# Mutating an antibody Fv against a VapB-type antitoxin

The surface covered by this antibody, on a VapB-type antitoxin from Acidianus, was mostly an extended loop, with the face of a helix beside it. All structures and binding outcomes described here were computational predictions, and none came from an assay.

Target sequence: MKIKIWKEWYDILLKLSKDKRTTLEELIKEIMKTKDCINLPRVNTSKKKEINLNLNYTEKEVLERIEKFLFCD

Starting Fv: VH: EVQLVQSGAEVKKPGESLKISCKGSGYTFTDSNIGWVRQMPGKGLEWMGIINTYLSYPRYSPSFQGQVTISADKSITTAYLQWSSLKASDTAMYYCARWPRGGDLRFDYWGQGTLVTVSS VL: DIVMTQTPLSSPVTLGQPASISCRSSQSLLNSNGNNYLSWLQQRPGQPPRLLIYKASNRDSGVPDRFSGSGAGTDFTLKISRVEAEDVGVYYCMQDYQLPLTFGGGTKVEIK

Co-folded model of the target and the binder:
Amino acid sequence: MKIKIWKEWYDILLKLSKDKRTTLEELIKEIMKTKDCINLPRVNTSKKKEINLNLNYTEKEVLERIEKFLFCD
Amino acid sequence: EVQLVQSGAEVKKPGESLKISCKGSGYTFTDSNIGWVRQMPGKGLEWMGIINTYLSYPRYSPSFQGQVTISADKSITTAYLQWSSLKASDTAMYYCARWPRGGDLRFDYWGQGTLVTVSS
Amino acid sequence: DIVMTQTPLSSPVTLGQPASISCRSSQSLLNSNGNNYLSWLQQRPGQPPRLLIYKASNRDSGVPDRFSGSGAGTDFTLKISRVEAEDVGVYYCMQDYQLPLTFGGGTKVEIK
């Protein structure tokens, strides 16, 4: 599937995947399975990045879960 | 029981380096961000930056970007604020504050402050 | 950056009388989740800041009920219903809606 994600969110997820010694796709798969969050402060966002994922979810489901994971609301 | 304990007061000369610390206890350190706030003598509060302690990912106020370095060592539950070359205008009180998980509370616990005096 | 404008600069108050402090933001602090991300801090003389109010109207644990926060969007108020001697200090609003975090200029409450 293809999703358009804020570049600022993508950069954070990419850093986390490297720190956890995994791929971005595997990190997002794990995020979709959990309800944990990491409590980052929100930032202004400007540009989106398109990424390809092999997941069985909608773009909306993935982006909503990523937002909750990053910011804890 | 939550505590943020800061390192002691510093008297420095212009051009010297400095690293001050903020040790958190009584909570899971990686569940909170740590922010740094400056208060110049007789002045208000200025947000300097904040670090996500899980990712070791600092974000800076535009006013302080490139002026200071914020870091954390989660193995000893400590955040740091450091200068490579102090100026007299860095004379101020410096506070750390906790930004907890859950989003309900912001800066709910504060350190006691570290007074930094920079003079010739 | 979200600019926080705080008035008055100083609030001399007779003991037992109310005090009211205004804070205005240059943009809305209302999140789509219905919360206003505005905090009030108290700084007593010689002490670090202390959280009083979070999300515009919620008192932190241990904060006396004479302190109340209200407002929404861009316009917020902190009220002290009956000022006591221990309430002397400087009060700050802070927006915690988004980075960079920003403070109001402060309001000094003092007994006249």

Binder residues carry H: or L: for the heavy or light chain, and target residues have no prefix. Numbering runs sequentially along each chain, without an antibody scheme.

In the starting model, H:R101, H:N52 and H:N33 hydrogen-bonded to the loop's backbone at C37, I38 and N39, respectively. H:I50, H:W99 and L:L99 gathered around P41, while H:L55 and H:Y57 reached the helix. Each variant was made from the incumbent, the best design up to that point.

1. H:N33→F made predicted affinity fall sharply. The asparagine in CDR-H1 had hydrogen-bonded to the N39 backbone, and with phenylalanine the complex could not be modelled reliably. The ring cannot make that bond and was probably too bulky so close to the loop.

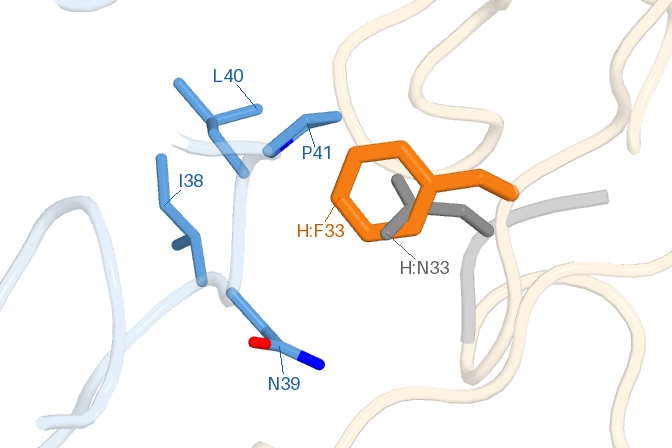
H:N33→F, with the old side chain gray, the new one orange, and target residues I38, N39, L40 and P41 blue. Here and below, any dashes link polar atoms that lie close in one sampled model; some don't hold up in repeat predictions, and the text doesn't count them.

2. H:L105→R/L:Q98→V was strongly favored by the calculation and became the incumbent. In CDR-L3, glutamine had only grazed R42, whereas valine lay against R42 and V43. H:R106 gained a salt bridge to D73, L:N33 bonded to that residue's backbone, and L:Y97 met R42. Position H:105 made no consistent contact before or after, although an indirect contribution could not be excluded.

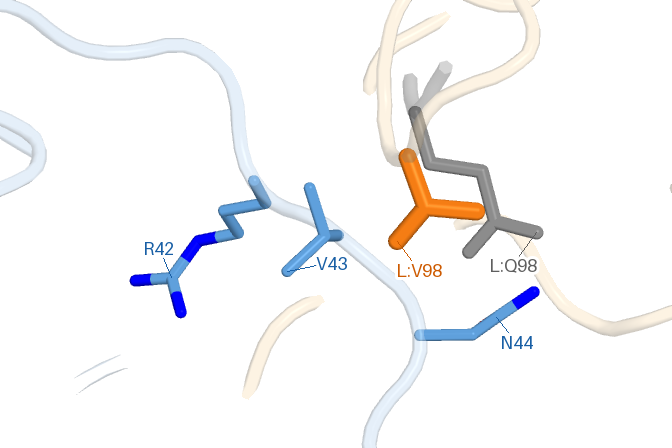
L:Q98→V beside target residues R42, V43 and N44.

3. With H:N33→W/L:Y37→L, the modelled interaction became much weaker. H:N33 had bonded to the N39 backbone and touched P41, while L:Y37 had rested on D73. No dependable pose emerged. Crowding by another aromatic at H:33 was plausible, though the light-chain mutation may also have mattered.

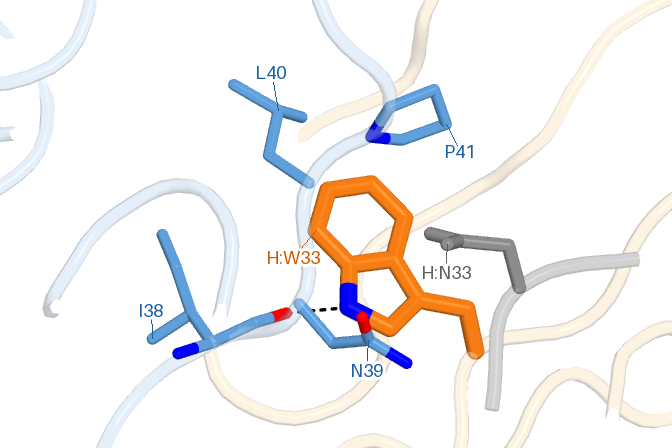
H:N33→W with target residues I38 through P41.

4. H:N33→W/L:L99→Q was heavily disfavored by the calculation. The leucine had contacted P41 and V43 and paired its backbone with that of R42. The variant's placement was uncertain, so the glutamine could not be judged separately from the tryptophan.

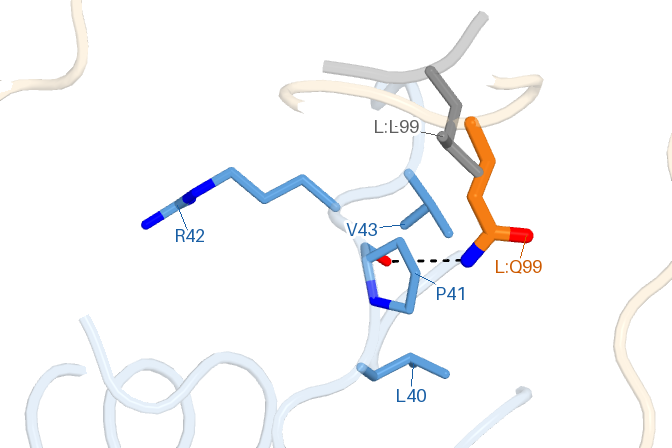
L:L99→Q with target residues L40 through V43.

5. Predicted affinity rose with H:Y57→F/L:L99→Q, which became the incumbent. Tyrosine had only brushed I12 and K15, but phenylalanine settled against both, plus L16, D19 and L40, perhaps because it had no hydroxyl to bury. Glutamine kept the leucine's contacts and added a hydrogen bond to the P41 backbone. Nearby, H:N33 gained a bond to the I38 backbone, and H:R59 replaced H:N52 and H:L55 against L40. Either mutation, or both, could have supplied the gain.

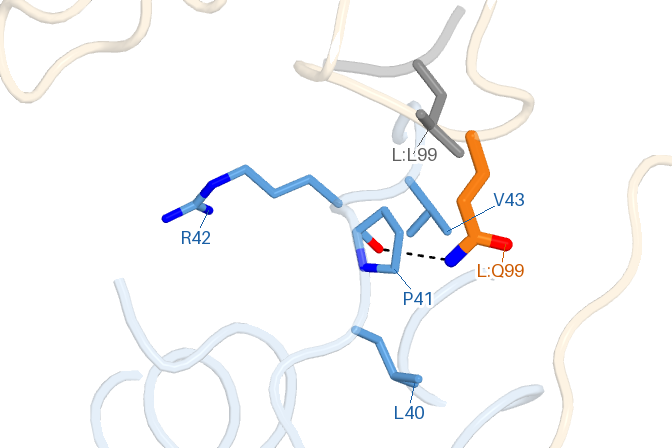
L:L99→Q beside target residues L40, P41, R42 and V43.

6. H:R101→Y/L:Y97→W greatly weakened the modelled interaction. The arginine had lain against C37 and the tyrosine against R42, toward opposite ends of the bound loop. Without a trustworthy pose for the variant, the contacts did not explain the loss.

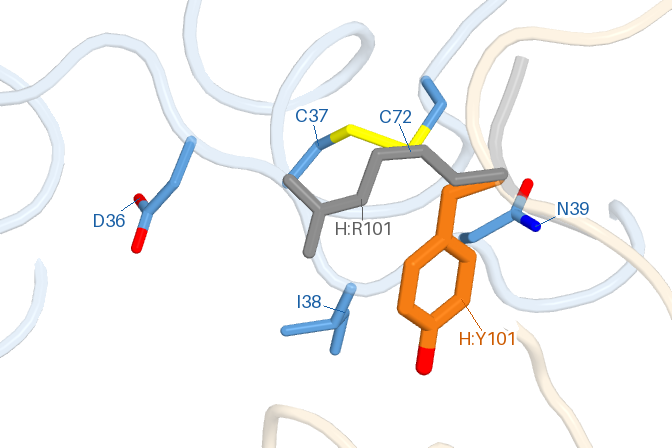
H:R101→Y, superimposed on the incumbent's pose, near target residues D36 through N39 and C72.

7. For H:W99→L/L:Q27→N, predicted affinity fell steeply. The CDR-H3 tryptophan had both covered P41 and bonded to the N39 backbone, while L:Q27 had scarcely reached N44. No convincing complex was obtained. Losing the indole seemed the likelier cause, since a leucine side chain offers neither a flat face for proline nor a hydrogen-bond donor.

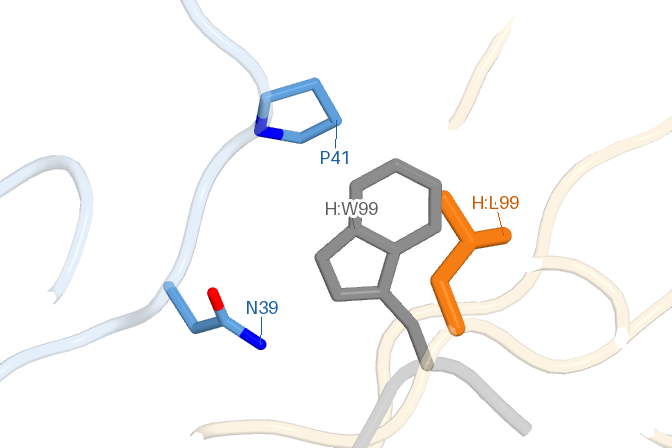
H:W99→L with target residues N39 and P41.

8. H:L55→Y left predicted affinity about the same, and the incumbent stayed. Leucine had contacted L16; tyrosine also reached K20, I38 and F69 and hydrogen-bonded to D36. H:R101 picked up C72, while H:F57 lost D19. The broader contact may have been offset by that loss or by the cost of desolvating polar groups.

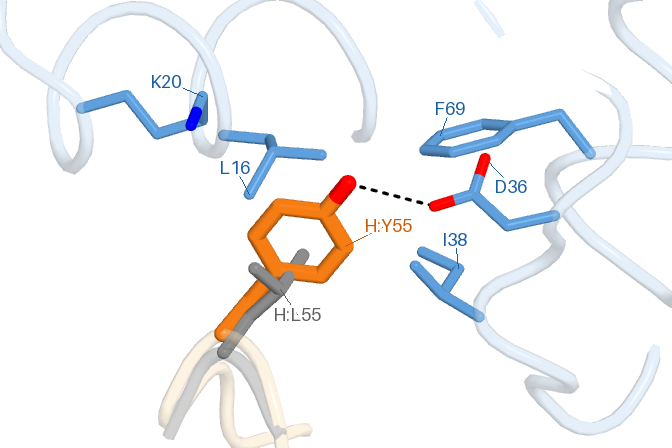
H:L55→Y among target residues L16, K20, D36, I38 and F69.

9. The calculation strongly disfavored H:N52→F/L:Y97→W. Asparagine had touched I38 and bonded to its backbone, whereas phenylalanine leaned on L40. H:N33 lost its bond to N39, and H:F57 lost D19 and L40, despite new hydrogen bonds elsewhere to N39 and D73. Because L:W97 still met R42, I suspected that the ring at H:52 had displaced its neighbors, though both variants containing L:W97 had fared poorly.

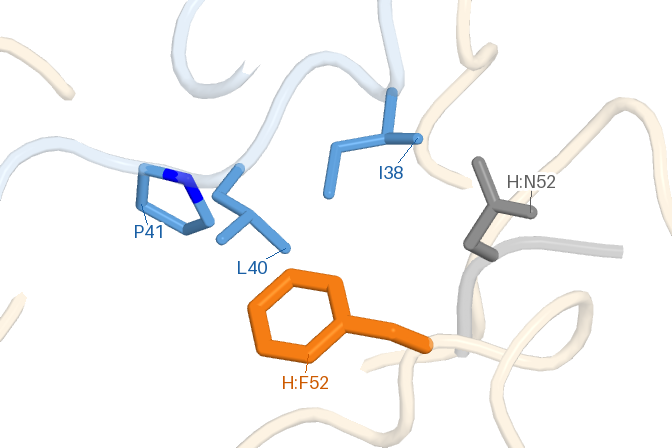
H:N52→F beside target residues I38, L40 and P41.

10. H:W99→A/L:Y37→L made the modelled interaction far weaker. Alanine removed the ring that had served N39 and P41, whereas L:Y37 had only skimmed D73. The binding mode was unresolved, but the result again suggested a need for the tryptophan.

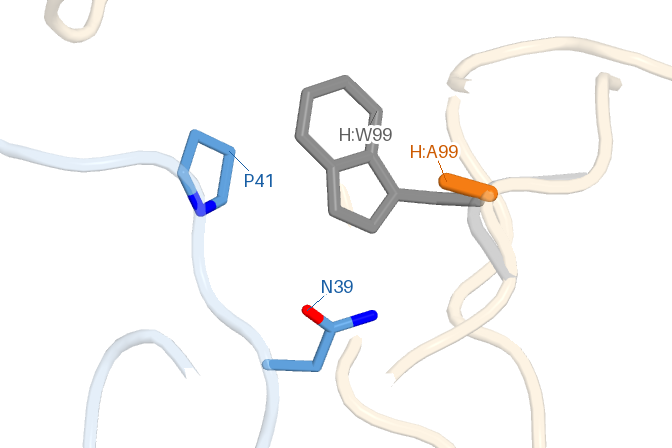
H:W99→A, overlaid on the incumbent's pose, with target residues N39 and P41.

11. L:V98→Q/L:Q99→L restored two starting residues, and predicted affinity fell. Position L:98 kept V43 and N44 but let go of R42, and L:99 lost its hydrogen bond to the P41 backbone. Heavy-chain contacts shifted too, with new bonds to N39 but less contact with I38 and L16. This supported the valine and glutamine as a pair without separating them.

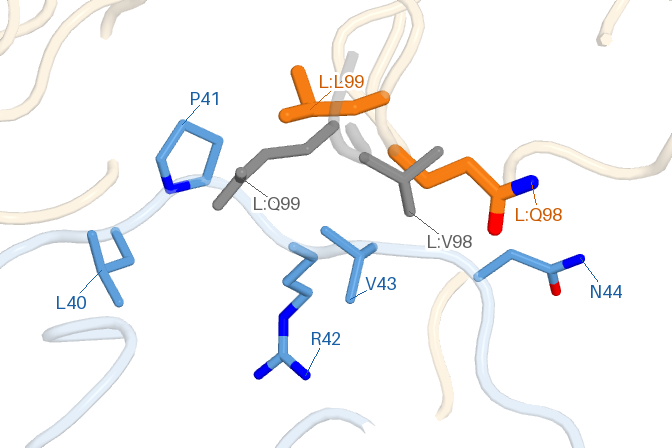
L:V98→Q/L:Q99→L along target residues L40 through N44.

12. H:W99→T/L:V98→A brought a large fall in predicted affinity. Both side chains shrank, one where tryptophan had met N39 and P41, the other where valine had spanned R42 to N44. Lost packing was a reasonable guess, but the model was too uncertain to show it.

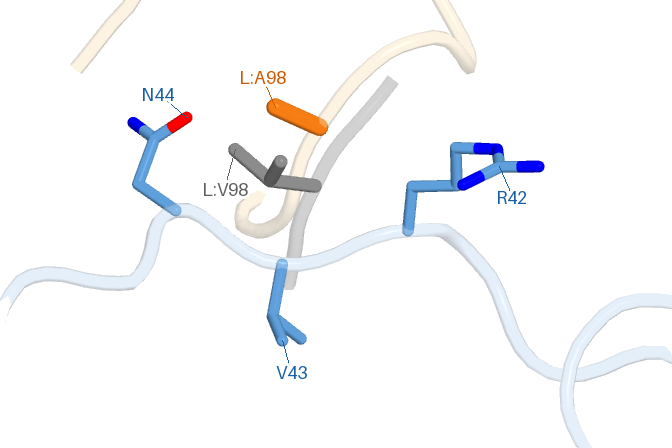
L:V98→A with target residues R42, V43 and N44.

13. The modelled interaction weakened markedly with H:I50→V/L:Q99→D. Both original residues had touched P41, and the variant had no well-defined pose. Valine may have left a gap there, while a charged aspartate cannot donate a hydrogen bond to the proline carbonyl as glutamine can.

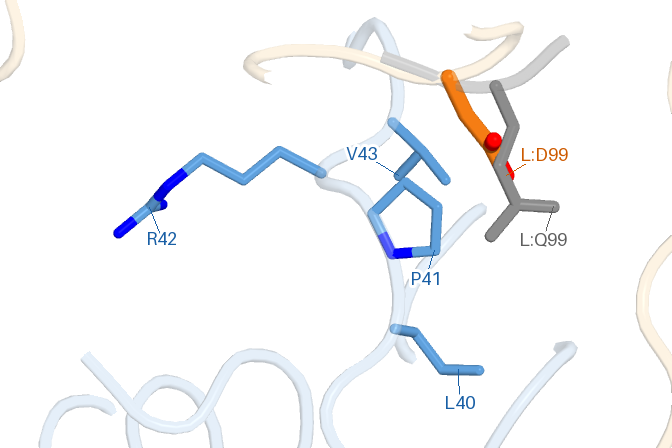
L:Q99→D near target residues L40 through V43.

14. H:P100→E/L:Y97→R was disfavored by a wide margin in the calculation. The proline's backbone had bonded to N39, and the tyrosine had lain against R42. New contacts could not be assigned with confidence. Removing proline might have loosened CDR-H3, and arginine might have been repelled by R42.

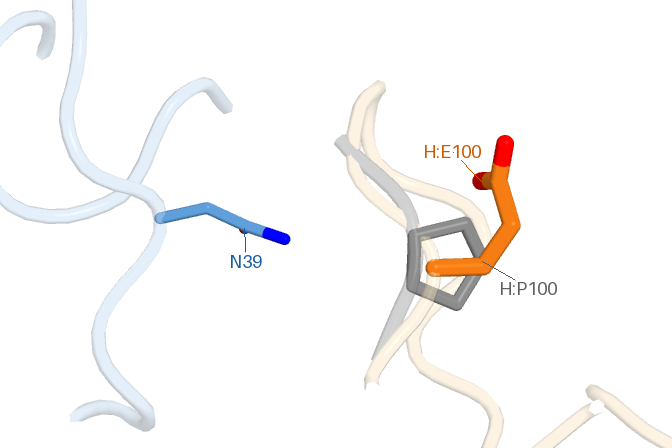
H:P100→E beside target residue N39.

15. H:N52→S strengthened the modelled interaction and was carried forward. Serine gave up the asparagine's bond to the I38 backbone and made only glancing contact with that residue. The gains appeared further along CDR-H2, where H:Y54 touched and hydrogen-bonded to D36 and the H:L55 backbone bonded to K20. The smaller side chain probably let its neighbors settle more favorably.

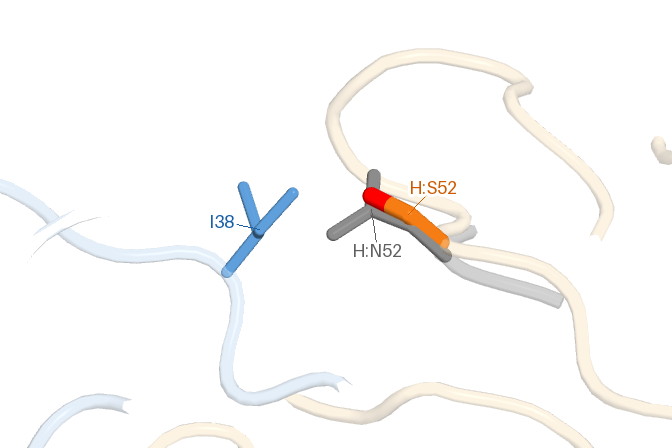
H:N52→S beside target residue I38.

16. Predicted affinity dropped far with H:S52→D/L:Q99→V. Aspartate, like serine, hardly reached I38, but the H:Y54 contacts with D36 and the H:L55 bond to K20 disappeared. Valine preserved the packing at L:99 and the backbone pairing with R42, yet could not bond to P41. Either mutation could have been costly.

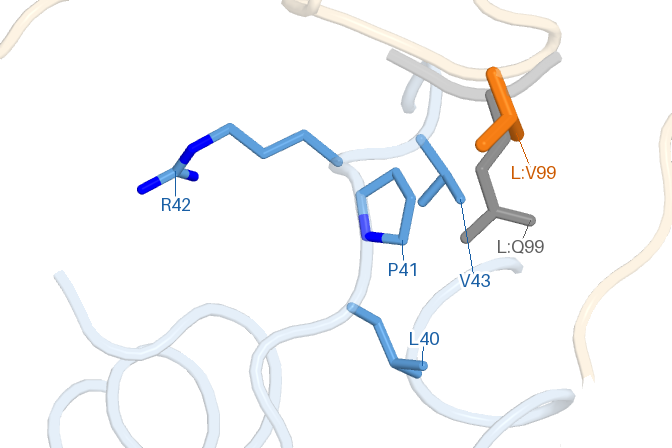
L:Q99→V with target residues L40 through V43.

17. L:V98→Q/L:Q99→V left the modelled interaction much weaker. The bond to P41 went, as did the contact between L:98 and R42. Neighboring L:Y97 also lost both its packing and its backbone hydrogen bond with R42, suggesting that these CDR-L3 residues engaged the loop as a unit.

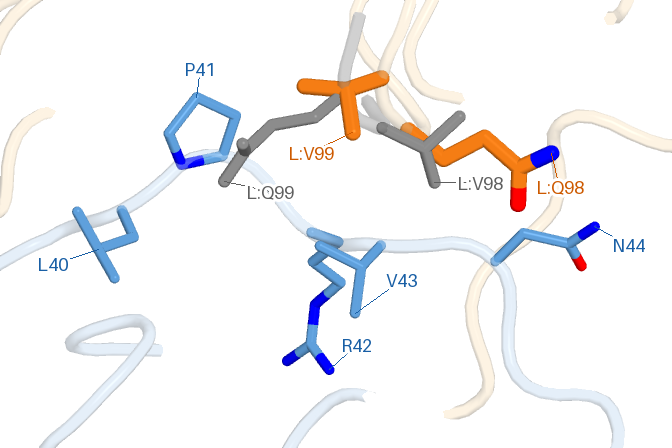
L:V98→Q/L:Q99→V along target residues L40 through N44.

18. H:N33→W/H:S52→D was severely disfavored by the calculation. H:N33 had bonded to the backbone of both I38 and N39, while H:S52 had made little contact. As with every aromatic tried at H:33, no reliable pose was found, although the aspartate may have contributed.

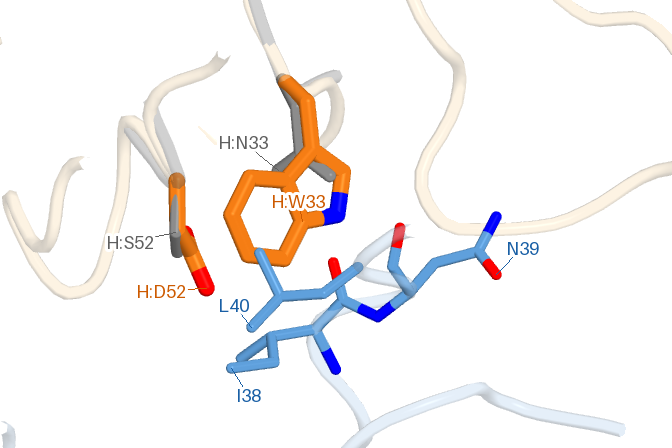
H:N33→W/H:S52→D, placed on the incumbent's pose, with target residues I38, N39 and L40.

The best design was variant 15, which carried H:N52→S/H:Y57→F/H:L105→R/L:Q98→V/L:L99→Q. Its predicted affinity was far above that of the starting Fv, and its interface was modelled with confidence.

Final Fv: VH: EVQLVQSGAEVKKPGESLKISCKGSGYTFTDSNIGWVRQMPGKGLEWMGIISTYLSFPRYSPSFQGQVTISADKSITTAYLQWSSLKASDTAMYYCARWPRGGDRRFDYWGQGTLVTVSS VL: DIVMTQTPLSSPVTLGQPASISCRSSQSLLNSNGNNYLSWLQQRPGQPPRLLIYKASNRDSGVPDRFSGSGAGTDFTLKISRVEAEDVGVYYCMQDYVQPLTFGGGTKVEIK

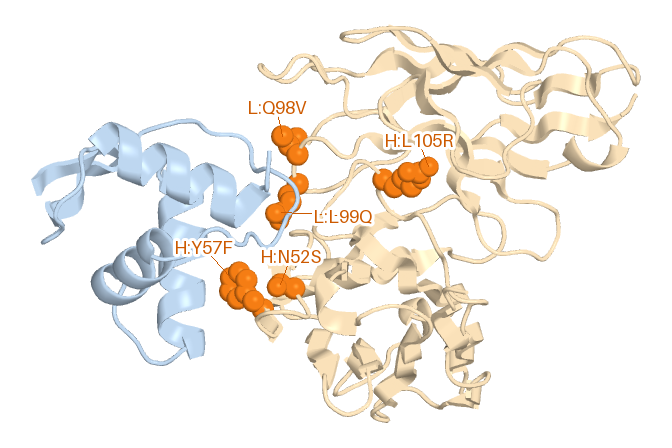
The final complex, with the target pale blue, the binder pale orange, and side chains that differ from the start as orange spheres.

Against this target, the predictions favored a binder that hydrogen-bonded to the loop's backbone from C37 to R42 while enclosing P41. That meant a small amide at H:33, tryptophan at H:99 and glutamine at L:99, with H:I50 beside the proline and H:P100 and H:R101 holding N39 and C37. Further along, they favored a compact hydrophobic valine at L:98, with L:Y97 retained against R42. Toward the helix, the preferred combination was phenylalanine at H:57 and a small, neutral serine at H:52, while H:55 accepted leucine or tyrosine.

The clearest thing to avoid was an aromatic at H:33. The calculation also disfavored variants that shrank H:W99, put phenylalanine or aspartate at H:52, replaced L:Y97, or removed the side-chain donor at L:99, although each of these came with a second mutation. Extra contacts at one residue did not by themselves raise predicted affinity, so a side chain was best judged together with its effect on its neighbors.